The surface that the binder covered on its target, a putative GAF sensor protein from Actinoplanes, was mostly loops and helices, with greasy side chains lying among acidic and polar ones. Every structure and outcome described here was computed, and none was checked by experiment.

The target sequence, possibly one domain of the protein, was: MINNQQSTTLAAPERMRVLASIDFDNLDLRTALNRITARTAERTGLPISLATLVFNTSQMTVGATGLDDTWIAAADGTPVEWSFCANMITTGRPYVIPDAHHSEQATNPLVTIDGIGSYAGVPLTVGGQIVGAHCILGTQAHQFTPEQLAELACAAQEITALLQEFSDLD

The starting antibody Fv was: VH: EVQLVQSGAEVKKPGASVKVSCKASGFTSILGSIHWVRQRPGQGLEWIGWIIIGSGYTMFDPKFQGKARITVDASISTAYLELSRLRSDDTAVYYCSRSNGEYWGQGTLVTVSS VL: AVVMTQTPLSLPVTLGQPASISCKSSQSLLDNKFGPVLNWFQQRPGQSPKRLIYLISRRSSGVPDRFSGSGSGTDFTLKISRVEAEDLGVYYCWQYYGGLVTFGQGTKLEIK

Co-folded model of the target and the binder:
């Protein structure tokens, strides 16, 4: 899913500086992010919810609900080429895939090996840079409701505030 | 404690069908796919197809389209491979695999002979 | 369809020496926007396959560090830095592309 223009945007120096400013290994931050993803999953009724930071070569999962006993949890992320979230780094807009098997993601290993069937995500903006996403995922096709997307957006604002609190930005 | 256990050996006549089971235990994730792979005597591994556990969506190697059917019964954590119109060259060990090849069943010998 | 060609098909080795196995894709993966998904498997006589390497270069849990994987594009390599007696068996690459899986033909590692 990554072309040369997207690769340049992912590696943009100011974006990478903002990412580096976030204390993303902080246990208090991780605990707080995990509480938000659990709440998002519960309120939307989706089995998986994540908070991600998207680097130039990888996606890091800094908050997760529903990934227990997966290789993604053990690796703390995925290659950036497989990231649904990376699509939002260039567009700055929500990314919604109601039916992964009939989409541009249909041959993504996260779909065909790991079994992701649907995705909705909103971007996380810190220091004027899109650093990642907050998302909900299902194992089957799903038409996301306006209420589910609104919950996602509301939780994303809370996640952004936490990321900024745990950053060294002025 | 995580394992895939397959059904026992089968002996079939040409033209018959066979259904091999693969029971998963110790898996807690709702994610995953089950792959079926065969190995004919003295030969290498051949991929048959996969099923996505959550959605039931399947895909097959073109050689097995219309011959193989893959299903999952999530209530008993079991995947199935069904082969129809068996021929003698379908004699093989049939394996199930999960998690991008991390886990494999023990194999099921299917012998097709007249 | 993509064909995965392994070389050599038979590899006699001396214990303690390095070994190298190649897997080549028949098709350029020019539009593979997700990168190649390439795994390596070991099958000892009478056993099920065991995954050694996934995602080109990542070792599976419990696999000794003498096994390493590398490659890009169409060319991929499994290396054993020091062959041990327990490494006897057949080695397969597995490539995942466009929803389909293709195995290489296998390489039989024979210890002198």
């Amino acid at each position: 899913m990554i072309n040369n223009q997207q690769s340049t945007t992912l590696a943009a120096p100011e974006r990478m500086r903002v990412l580096a400013s976030i204390d993303f290994d902080n246990l208090d931050l991780r605990t707080a992010l995990n509480r938000i993803t659990a709440r998002t999953a519960e309120r939307t009724g989706l089995p998986i919810s994540l908070a991600t930071l998207v680097f130039n070569t990888s996606q890091m999962t800094v908050g997760a609900t529903g990934l227990d006993d997966t290789w993604i949890a053990a690796a703390d992320g995925t290659p950036v080429e497989w990231s649904f979230c990376a699509n939002m780094i260039t567009t700055g807009r929500p990314y919604v895939i109601p039916d992964a098997h009939h989409s541009e993601q249909a041959t993504n290993p996260l779909v065909t090996i790991d079994g992701i069937g649907s995705y909705a995500g909103v971007p996380l903006t810190v220091g004027g840079q899109i650093v990642g996403a907050h998302c909900i995922l299902g194992t089957q096709a799903h038409q996301f409701t306006p209420e589910q997307l609104a919950e996602l957006a509301c939780a994303a604002q809370e996640i952004t505030a936490l990321l900024q609190e745990f950053s060294d930005l002025d | 404690e995580v394992q895939l256990v397959q059904s026992g050996a089968e002996v079939k006549k040409p033209g018959a069908s066979v259904k091999v089971s693969c029971k998963a235990s110790g898996f807690t994730s709702i994610l995953g796919s089950i792959h079926w792979v065969r190995q004919r005597p003295g030969q290498g591994l051949e991929w048959i197809g996969w099923i996505i556990i959550g959605s039931g969506y399947t895909m097959f190697d073109p050689k097995f389209q219309g011959k193989a059917r893959i299903t999952v019964d999530a209530s008993i954590s079991t995947a199935y491979l069904e082969l129809s119109r068996l021929r003698s060259d379908d004699t093989a060990v049939y394996y199930c695999s999960r998690s991008n090849g991390e886990y494999w069943g023990q194999g099921t010998l299917v012998t097709v002979s007249s | 369809a993509v064909v995965m060609t392994q070389t050599p098909l038979s590899l006699p080795v001396t214990l303690g020496q390095p070994a190298s196995i190649s897997c080549k894709s028949s098709q350029s993966l020019l539009d593979n926007k997700f990168g190649p998904v390439l795994n390596w498997f070991q099958q000892r006589p009478g056993q099920s396959p065991k995954r050694l390497i996934y995602l080109i270069s990542r070792r599976s849990s419990g696999v000794p560090d003498r096994f390493s994987g590398s490659g890009s594009g169409t060319d991929f390599t499994l290396k054993i830095s020091r062959v041990e007696a327990e490494d006897l068996g057949v080695y397969y690459c597995w490539q995942y592309y466009g929803g389909l899986v293709t195995f290489g033909q296998g390489t039989k590692l024979e210890i002198k």

Residues are numbered sequentially along the heavy chain (HC), the light chain (LC) and the target. At the start, HC Gly32 and Ser33 in CDR-H1 made backbone hydrogen bonds with target Asp114 and Ile113, while LC Phe34, Val37 and Leu55 gathered around target Trp82. This design served as the current lead until a variant bettered it.

The first trial swapped HC glycine 54 to aspartate, which greatly weakened predicted binding. The backbone of this CDR-H2 glycine had hydrogen-bonded to target Gln140, and the variant had no reliable pose. Glycine fits tight spaces and unusual turns, so the added bulk or charge may have been hard to accommodate.

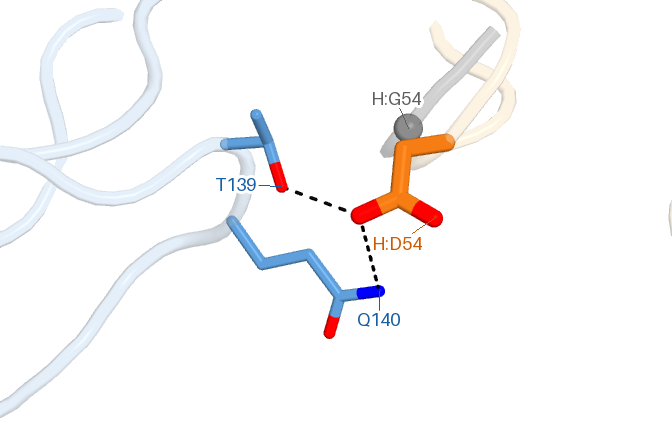
HC glycine 54 to aspartate near target Thr139 and Gln140, with the old side chain gray, the new one orange and the target's residues blue. Throughout, dashed lines are the polar contacts of just the one model drawn; only those that persist from model to model count as bonds in the text.

With HC asparagine 100 to aspartate and LC tyrosine 96 to leucine, the modelled association was far weaker than in the current lead. Both CDR3 residues had rested on target Ile113, and LC Tyr96 had also packed against and hydrogen-bonded to target Thr112. No dependable pose emerged. A charge beside isoleucine could be costly, but this trial could not separate the swaps.

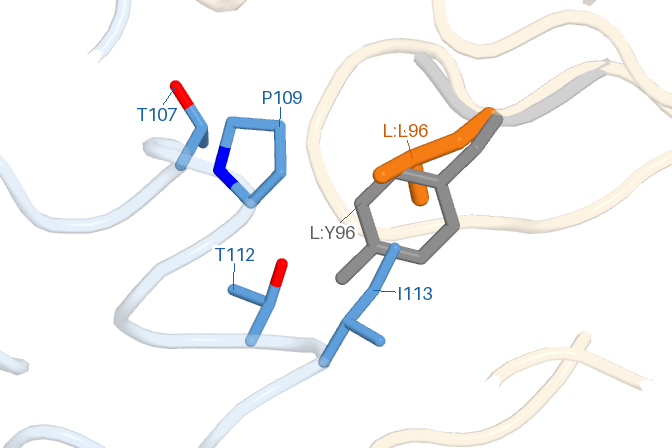
LC tyrosine 96 to leucine, overlaid on the earlier pose, with target Thr107, Pro109, Thr112 and Ile113.

What HC glycine 32 to alanine and LC glycine 99 to methionine produced was much weaker predicted binding. HC Gly32 had paired its backbone with target Asp114, whereas LC Gly99 in CDR-L3 had only grazed target Thr107. The variant could not be placed confidently. Where backbones meet, even a methyl group may intrude, although the methionine could also have been responsible.

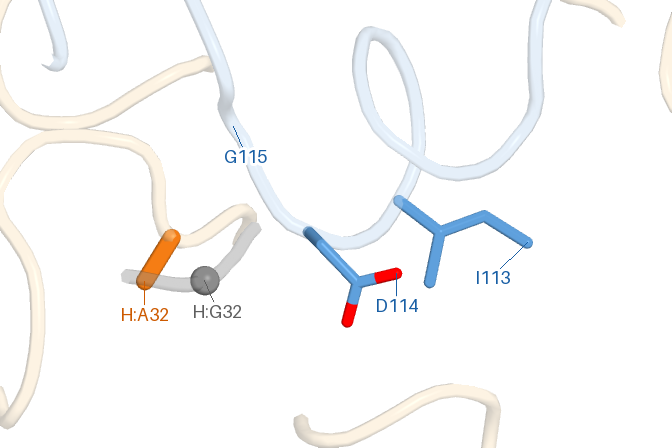
HC glycine 32 to alanine, overlaid on the earlier pose, with target Ile113, Asp114 and Gly115.

Swapping LC phenylalanine 34 to leucine and LC tyrosine 96 to glutamine sharply weakened computed binding. LC Phe34 had lain against target Met1, Trp82, Thr107, Asn108 and Pro109, with its backbone hydrogen-bonded to Trp82. Removing its ring along with the one over target Thr112 and Ile113 left no convincing pose, perhaps because too much nonpolar surface went at once.

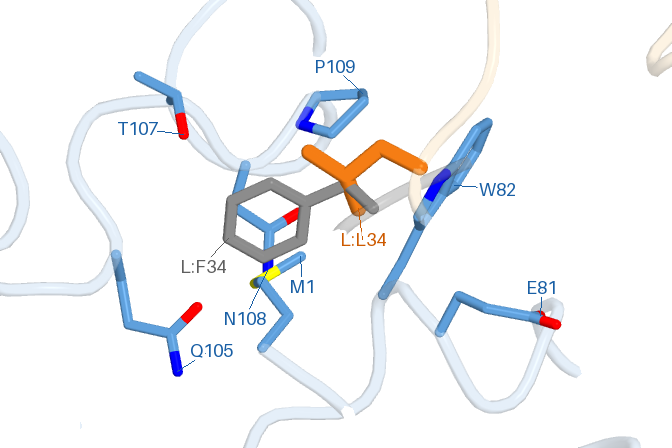
LC phenylalanine 34 to leucine, with target Met1, Trp82, Thr107, Asn108 and Pro109.

In the variant with HC isoleucine 52 to leucine and HC tyrosine 57 to lysine, predicted binding was far stronger. In CDR-H2, leucine kept the contact with target Gly115 but gave up Thr112, and lysine lay against target His101 as tyrosine had. Elsewhere, LC Leu55 reached target Pro79, while HC Ser33 and Trp50 lost their packing on target Ile113 and Thr112, respectively. These contacts did not explain so large a gain. Both swaps entered the current lead.

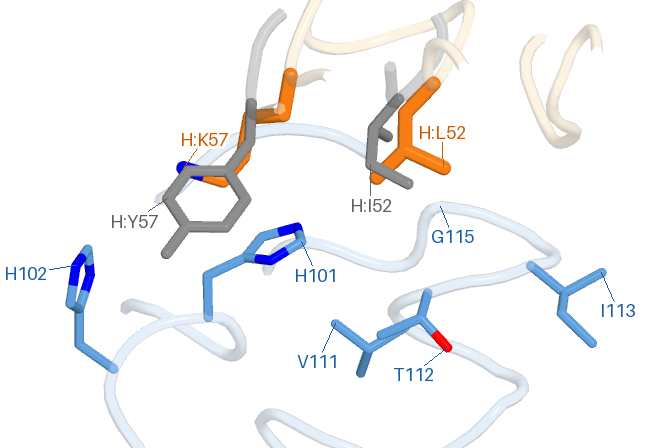
HC isoleucine 52 to leucine and tyrosine 57 to lysine, with target His101, Thr112 and Gly115.

The swap of HC glycine 32 to proline gave much weaker modelled binding and no trustworthy pose. Proline restricts the backbone and lacks an amide hydrogen, either of which could have upset the pairing with target Asp114. This time the swap stood alone, so the loss could be assigned to it.

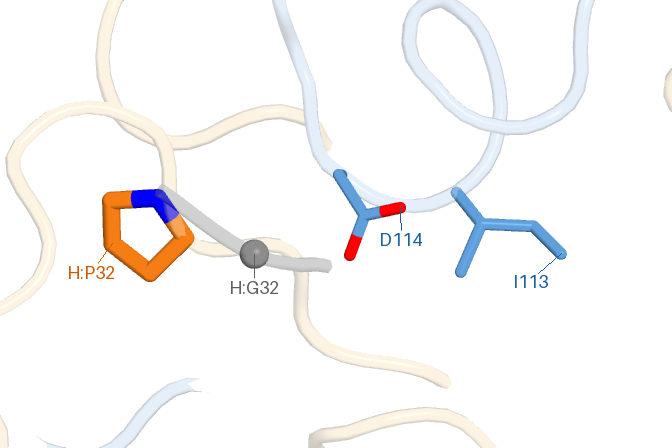
HC glycine 32 to proline, overlaid on the earlier pose, with target Ile113 and Asp114.

Changing HC leucine 52 to glycine and LC tyrosine 96 to glycine severely weakened predicted binding. The leucine had covered target Gly115, and the tyrosine had packed on target Thr112 and Ile113 while hydrogen-bonding to the Thr112 backbone. No firm pose remained. Deleting both side chains probably left gaps and loosened the loops.

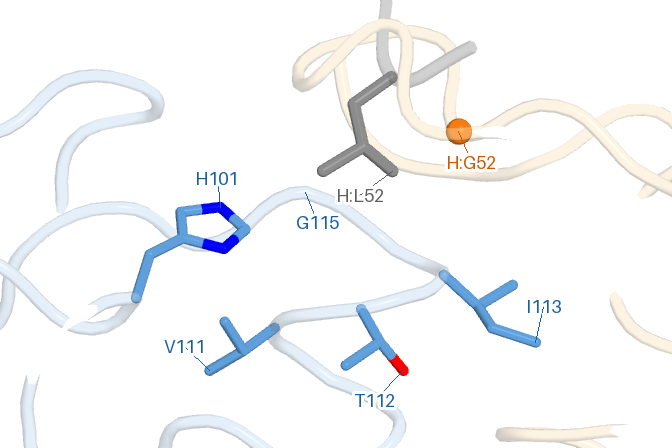
HC leucine 52 to glycine, with target His101, Thr112, Ile113 and Gly115.

With HC glycine 54 to aspartate and LC valine 37 to phenylalanine, computed binding was far weaker than in the current lead, and the pose was uncertain. HC Gly54 had by then only brushed target Thr139 and Gln140, while LC Val37 had packed against target Trp82 and Pro109. A ring might have crowded that spot, but the aspartate had already been damaging alone, so little could be concluded about the phenylalanine.

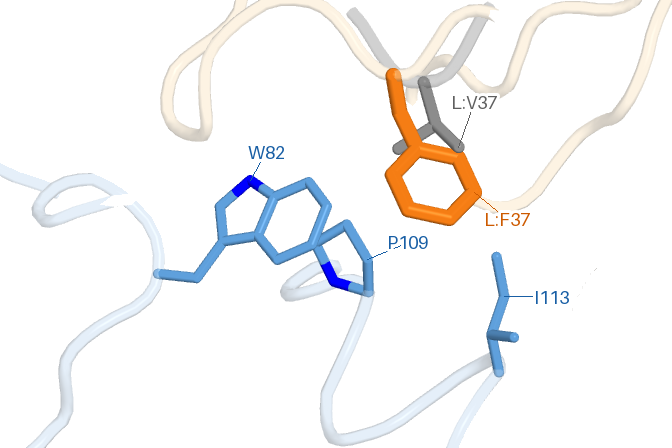
LC valine 37 to phenylalanine, with target Trp82, Pro109 and Ile113.

HC leucine 52 to glycine, paired with LC phenylalanine 34 to tyrosine, produced much weaker predicted binding. The tyrosine kept most of the old packing, lost target Met1, and added hydrogen bonds to target Gln105 and the Glu104 backbone. The glycine made no lasting contact. LC Val37 also left target Pro109, and LC Tyr96 lost its hydrogen bond to target Thr112, although HC Ser33 and Trp50 regained their packing. New hydrogen bonds were thus no guarantee of improvement, and the missing leucine was a plausible cause.

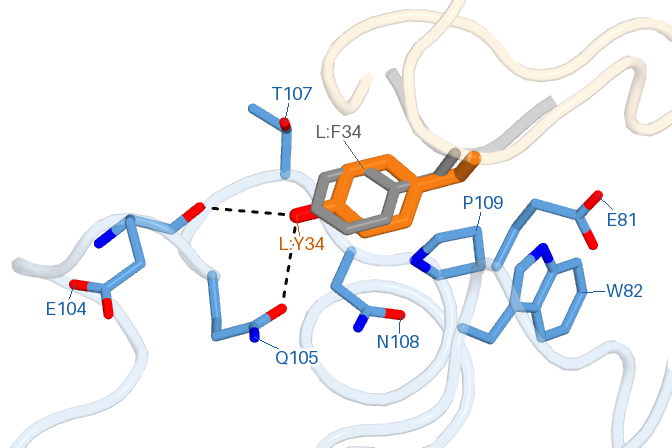
LC phenylalanine 34 to tyrosine, with target Trp82, Glu104, Gln105 and Pro109.

Swapping HC serine 99 to asparagine and HC glutamate 102 to aspartate strengthened modelled binding. Neither CDR-H3 position had touched the target steadily; afterward the asparagine just reached target Ile113 and the aspartate still stood clear. LC Lys33 gained hydrogen bonds to the backbones of target Met1 and Glu104, so the benefit may have been indirect. Both swaps joined the current lead.

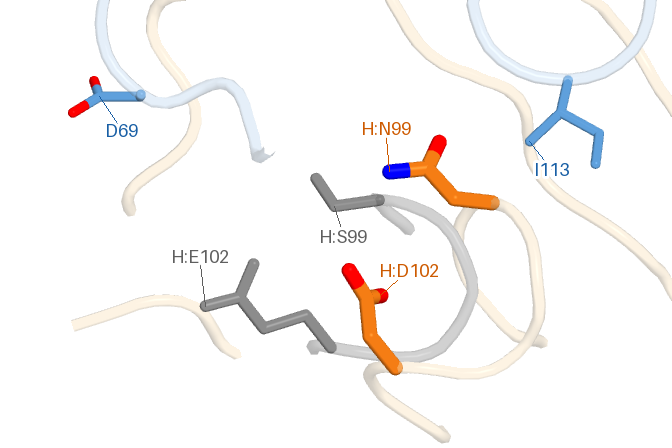
HC serine 99 to asparagine and glutamate 102 to aspartate, with target Asp69 and Ile113.

In the variant with HC glycine 26 to histidine and HC leucine 52 to asparagine, predicted binding was far weaker. The histidine lost glycine's faint contact with target Asp69, and the asparagine traded packing on target Gly115 for a hydrogen bond to target His101. CDR-H1 also slipped: HC Thr28 lost its backbone hydrogen bond to target Asp69, and HC Leu31 left target Thr70 and Asp114. Either swap could have contributed, though the result fitted a preference for nonpolar bulk at HC position 52.

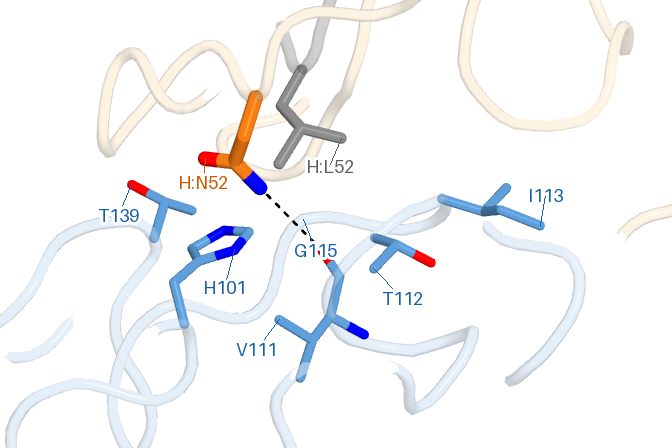
HC leucine 52 to asparagine, with target His101, Thr112, Ile113 and Gly115.

What HC leucine 31 to lysine and HC serine 33 to valine produced was much weaker computed binding, without a credible pose. The leucine had nestled against target Ile48, Thr70 and Asp114, and the serine had hydrogen-bonded to the target Ile113 backbone through both its own backbone and its hydroxyl. Lysine presumably brought charge into a partly greasy site, while valine had no hydroxyl to offer.

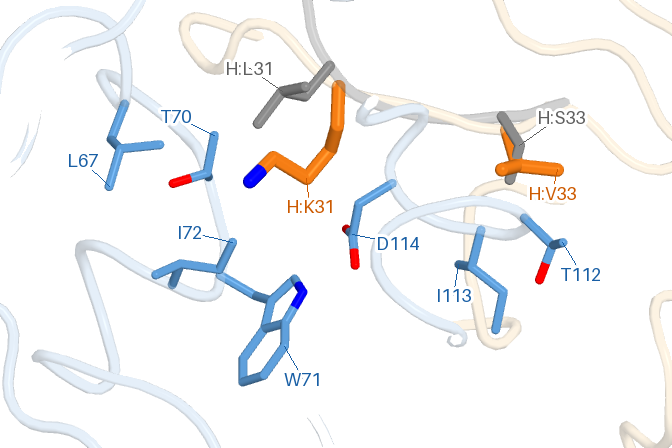
HC leucine 31 to lysine and serine 33 to valine, overlaid on the earlier pose, with target Thr70, Ile113 and Asp114.

Swapping HC glycine 54 to asparagine and LC leucine 55 to phenylalanine weakened predicted binding. The asparagine's backbone hydrogen-bonded to target Gln140, which glycine had only brushed, and the CDR-L2 phenylalanine touched target Trp71 as well as Trp82. CDR-H1 gained packing too. The contacts did not account for the decline, although every variant with a side chain at HC position 54 had fared worse.

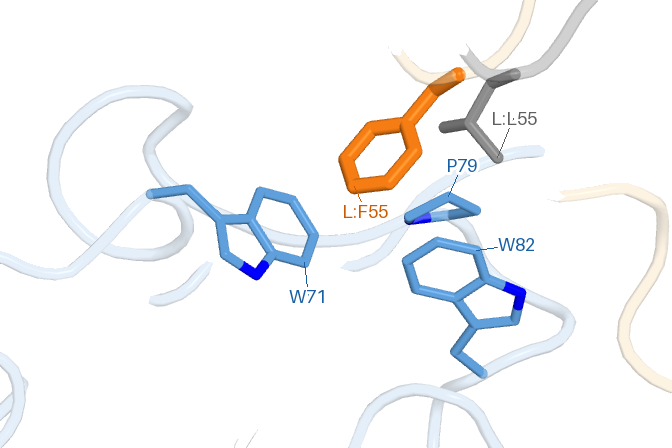
LC leucine 55 to phenylalanine, with target Trp71, Pro79 and Trp82.

With LC tyrosine 96 to leucine alone, modelled binding was stronger than in the current lead. Leucine gave up the packing and hydrogen bond with target Thr112, kept Ile113 and gained Pro109, a nonpolar pair that probably suited it. LC Lys33 also settled on target Met1, while HC Thr28 lost its backbone hydrogen bond to target Asp69. The swap was kept. Its earlier poor showing now pointed toward the accompanying HC Asp100, although the lead had changed in between.

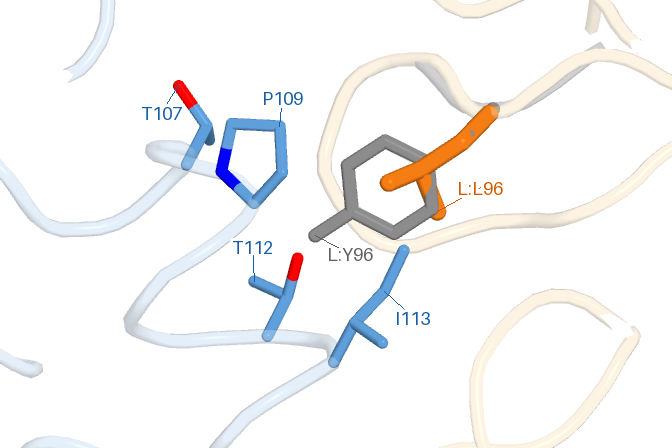
LC tyrosine 96 to leucine, with target Thr107, Pro109, Thr112 and Ile113.

HC tryptophan 50 to glycine together with HC asparagine 100 to methionine produced tighter predicted binding. The tryptophan's contact with target Thr112 vanished, but methionine packed on target Trp82 and Ile113, where asparagine had merely skimmed Ile113. HC Leu52 also reached target Ile113, and HC Gly54 recovered its hydrogen bond to target Gln140. A flexible nonpolar chain plausibly suited this patch, and removing the ring may have let CDR-H2 settle, but neither swap was tested alone. Both entered the current lead.

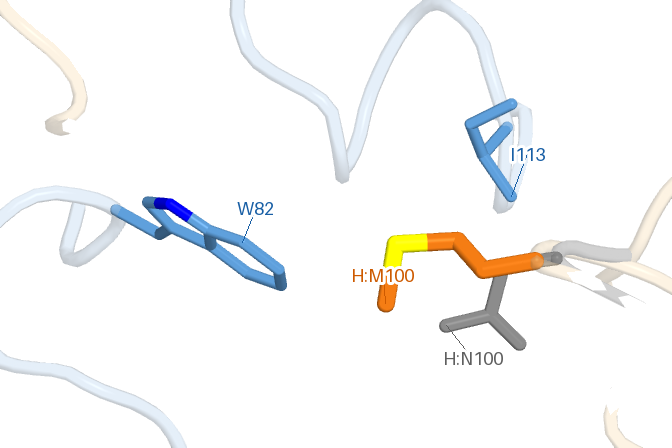
HC asparagine 100 to methionine, with target Trp82 and Ile113.

Swapping HC lysine 57 to threonine left predicted binding about the same. The shorter side chain scarcely reached target His101, suggesting that the lysine's packing there mattered little. The current lead kept its lysine.

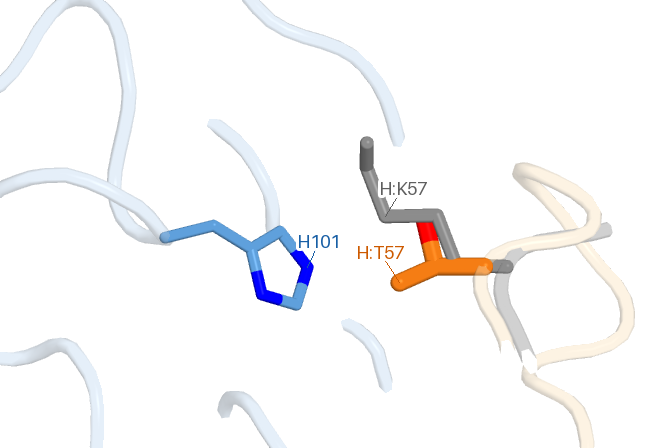
HC lysine 57 to threonine, with target His101.

The best design overall carried HC Gly50, Leu52, Lys57, Asn99, Met100 and Asp102 with LC Leu96. Its modelled interface was confident, and its predicted binding was far stronger than at the start.

Its sequence was: VH: EVQLVQSGAEVKKPGASVKVSCKASGFTSILGSIHWVRQRPGQGLEWIGGILIGSGKTMFDPKFQGKARITVDASISTAYLELSRLRSDDTAVYYCSRNMGDYWGQGTLVTVSS VL: AVVMTQTPLSLPVTLGQPASISCKSSQSLLDNKFGPVLNWFQQRPGQSPKRLIYLISRRSSGVPDRFSGSGSGTDFTLKISRVEAEDLGVYYCWQLYGGLVTFGQGTKLEIK

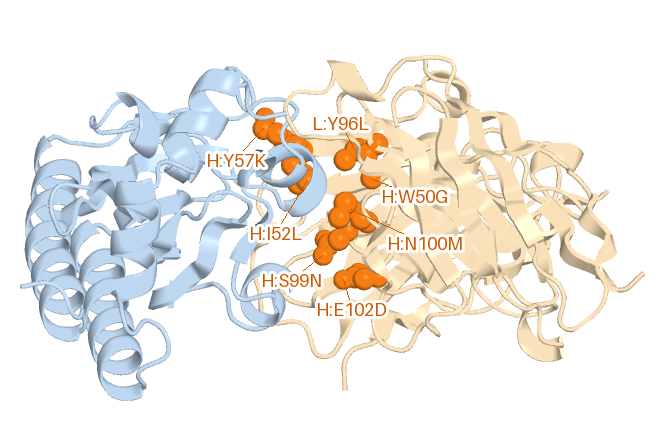
The whole final complex, with the target pale blue, the binder pale orange and the side chains that differ from the start as orange spheres.

Taken together, the predictions favored nonpolar cover over target Trp82, Pro109 and Ile113, supplied by LC Phe34, Leu55 and Leu96 and HC Met100, with HC Leu52 over target Ile113 and Gly115. They also favored keeping HC Leu31 against target Ile48, Gly32 and Ser33 along the backbone of target Asp114 and Ile113, and Gly54 beside target Gln140. HC position 57 accepted either lysine or threonine. The clearest swaps to avoid were proline at HC 32 and aspartate at HC 54. Paired trials also cautioned against glycine or asparagine at HC 52, charge at HC 31 or HC 100, and glycine or glutamine at LC 96. In these models, well-fitted nonpolar packing and intact backbone pairing appeared to count for more than extra side-chain hydrogen bonds.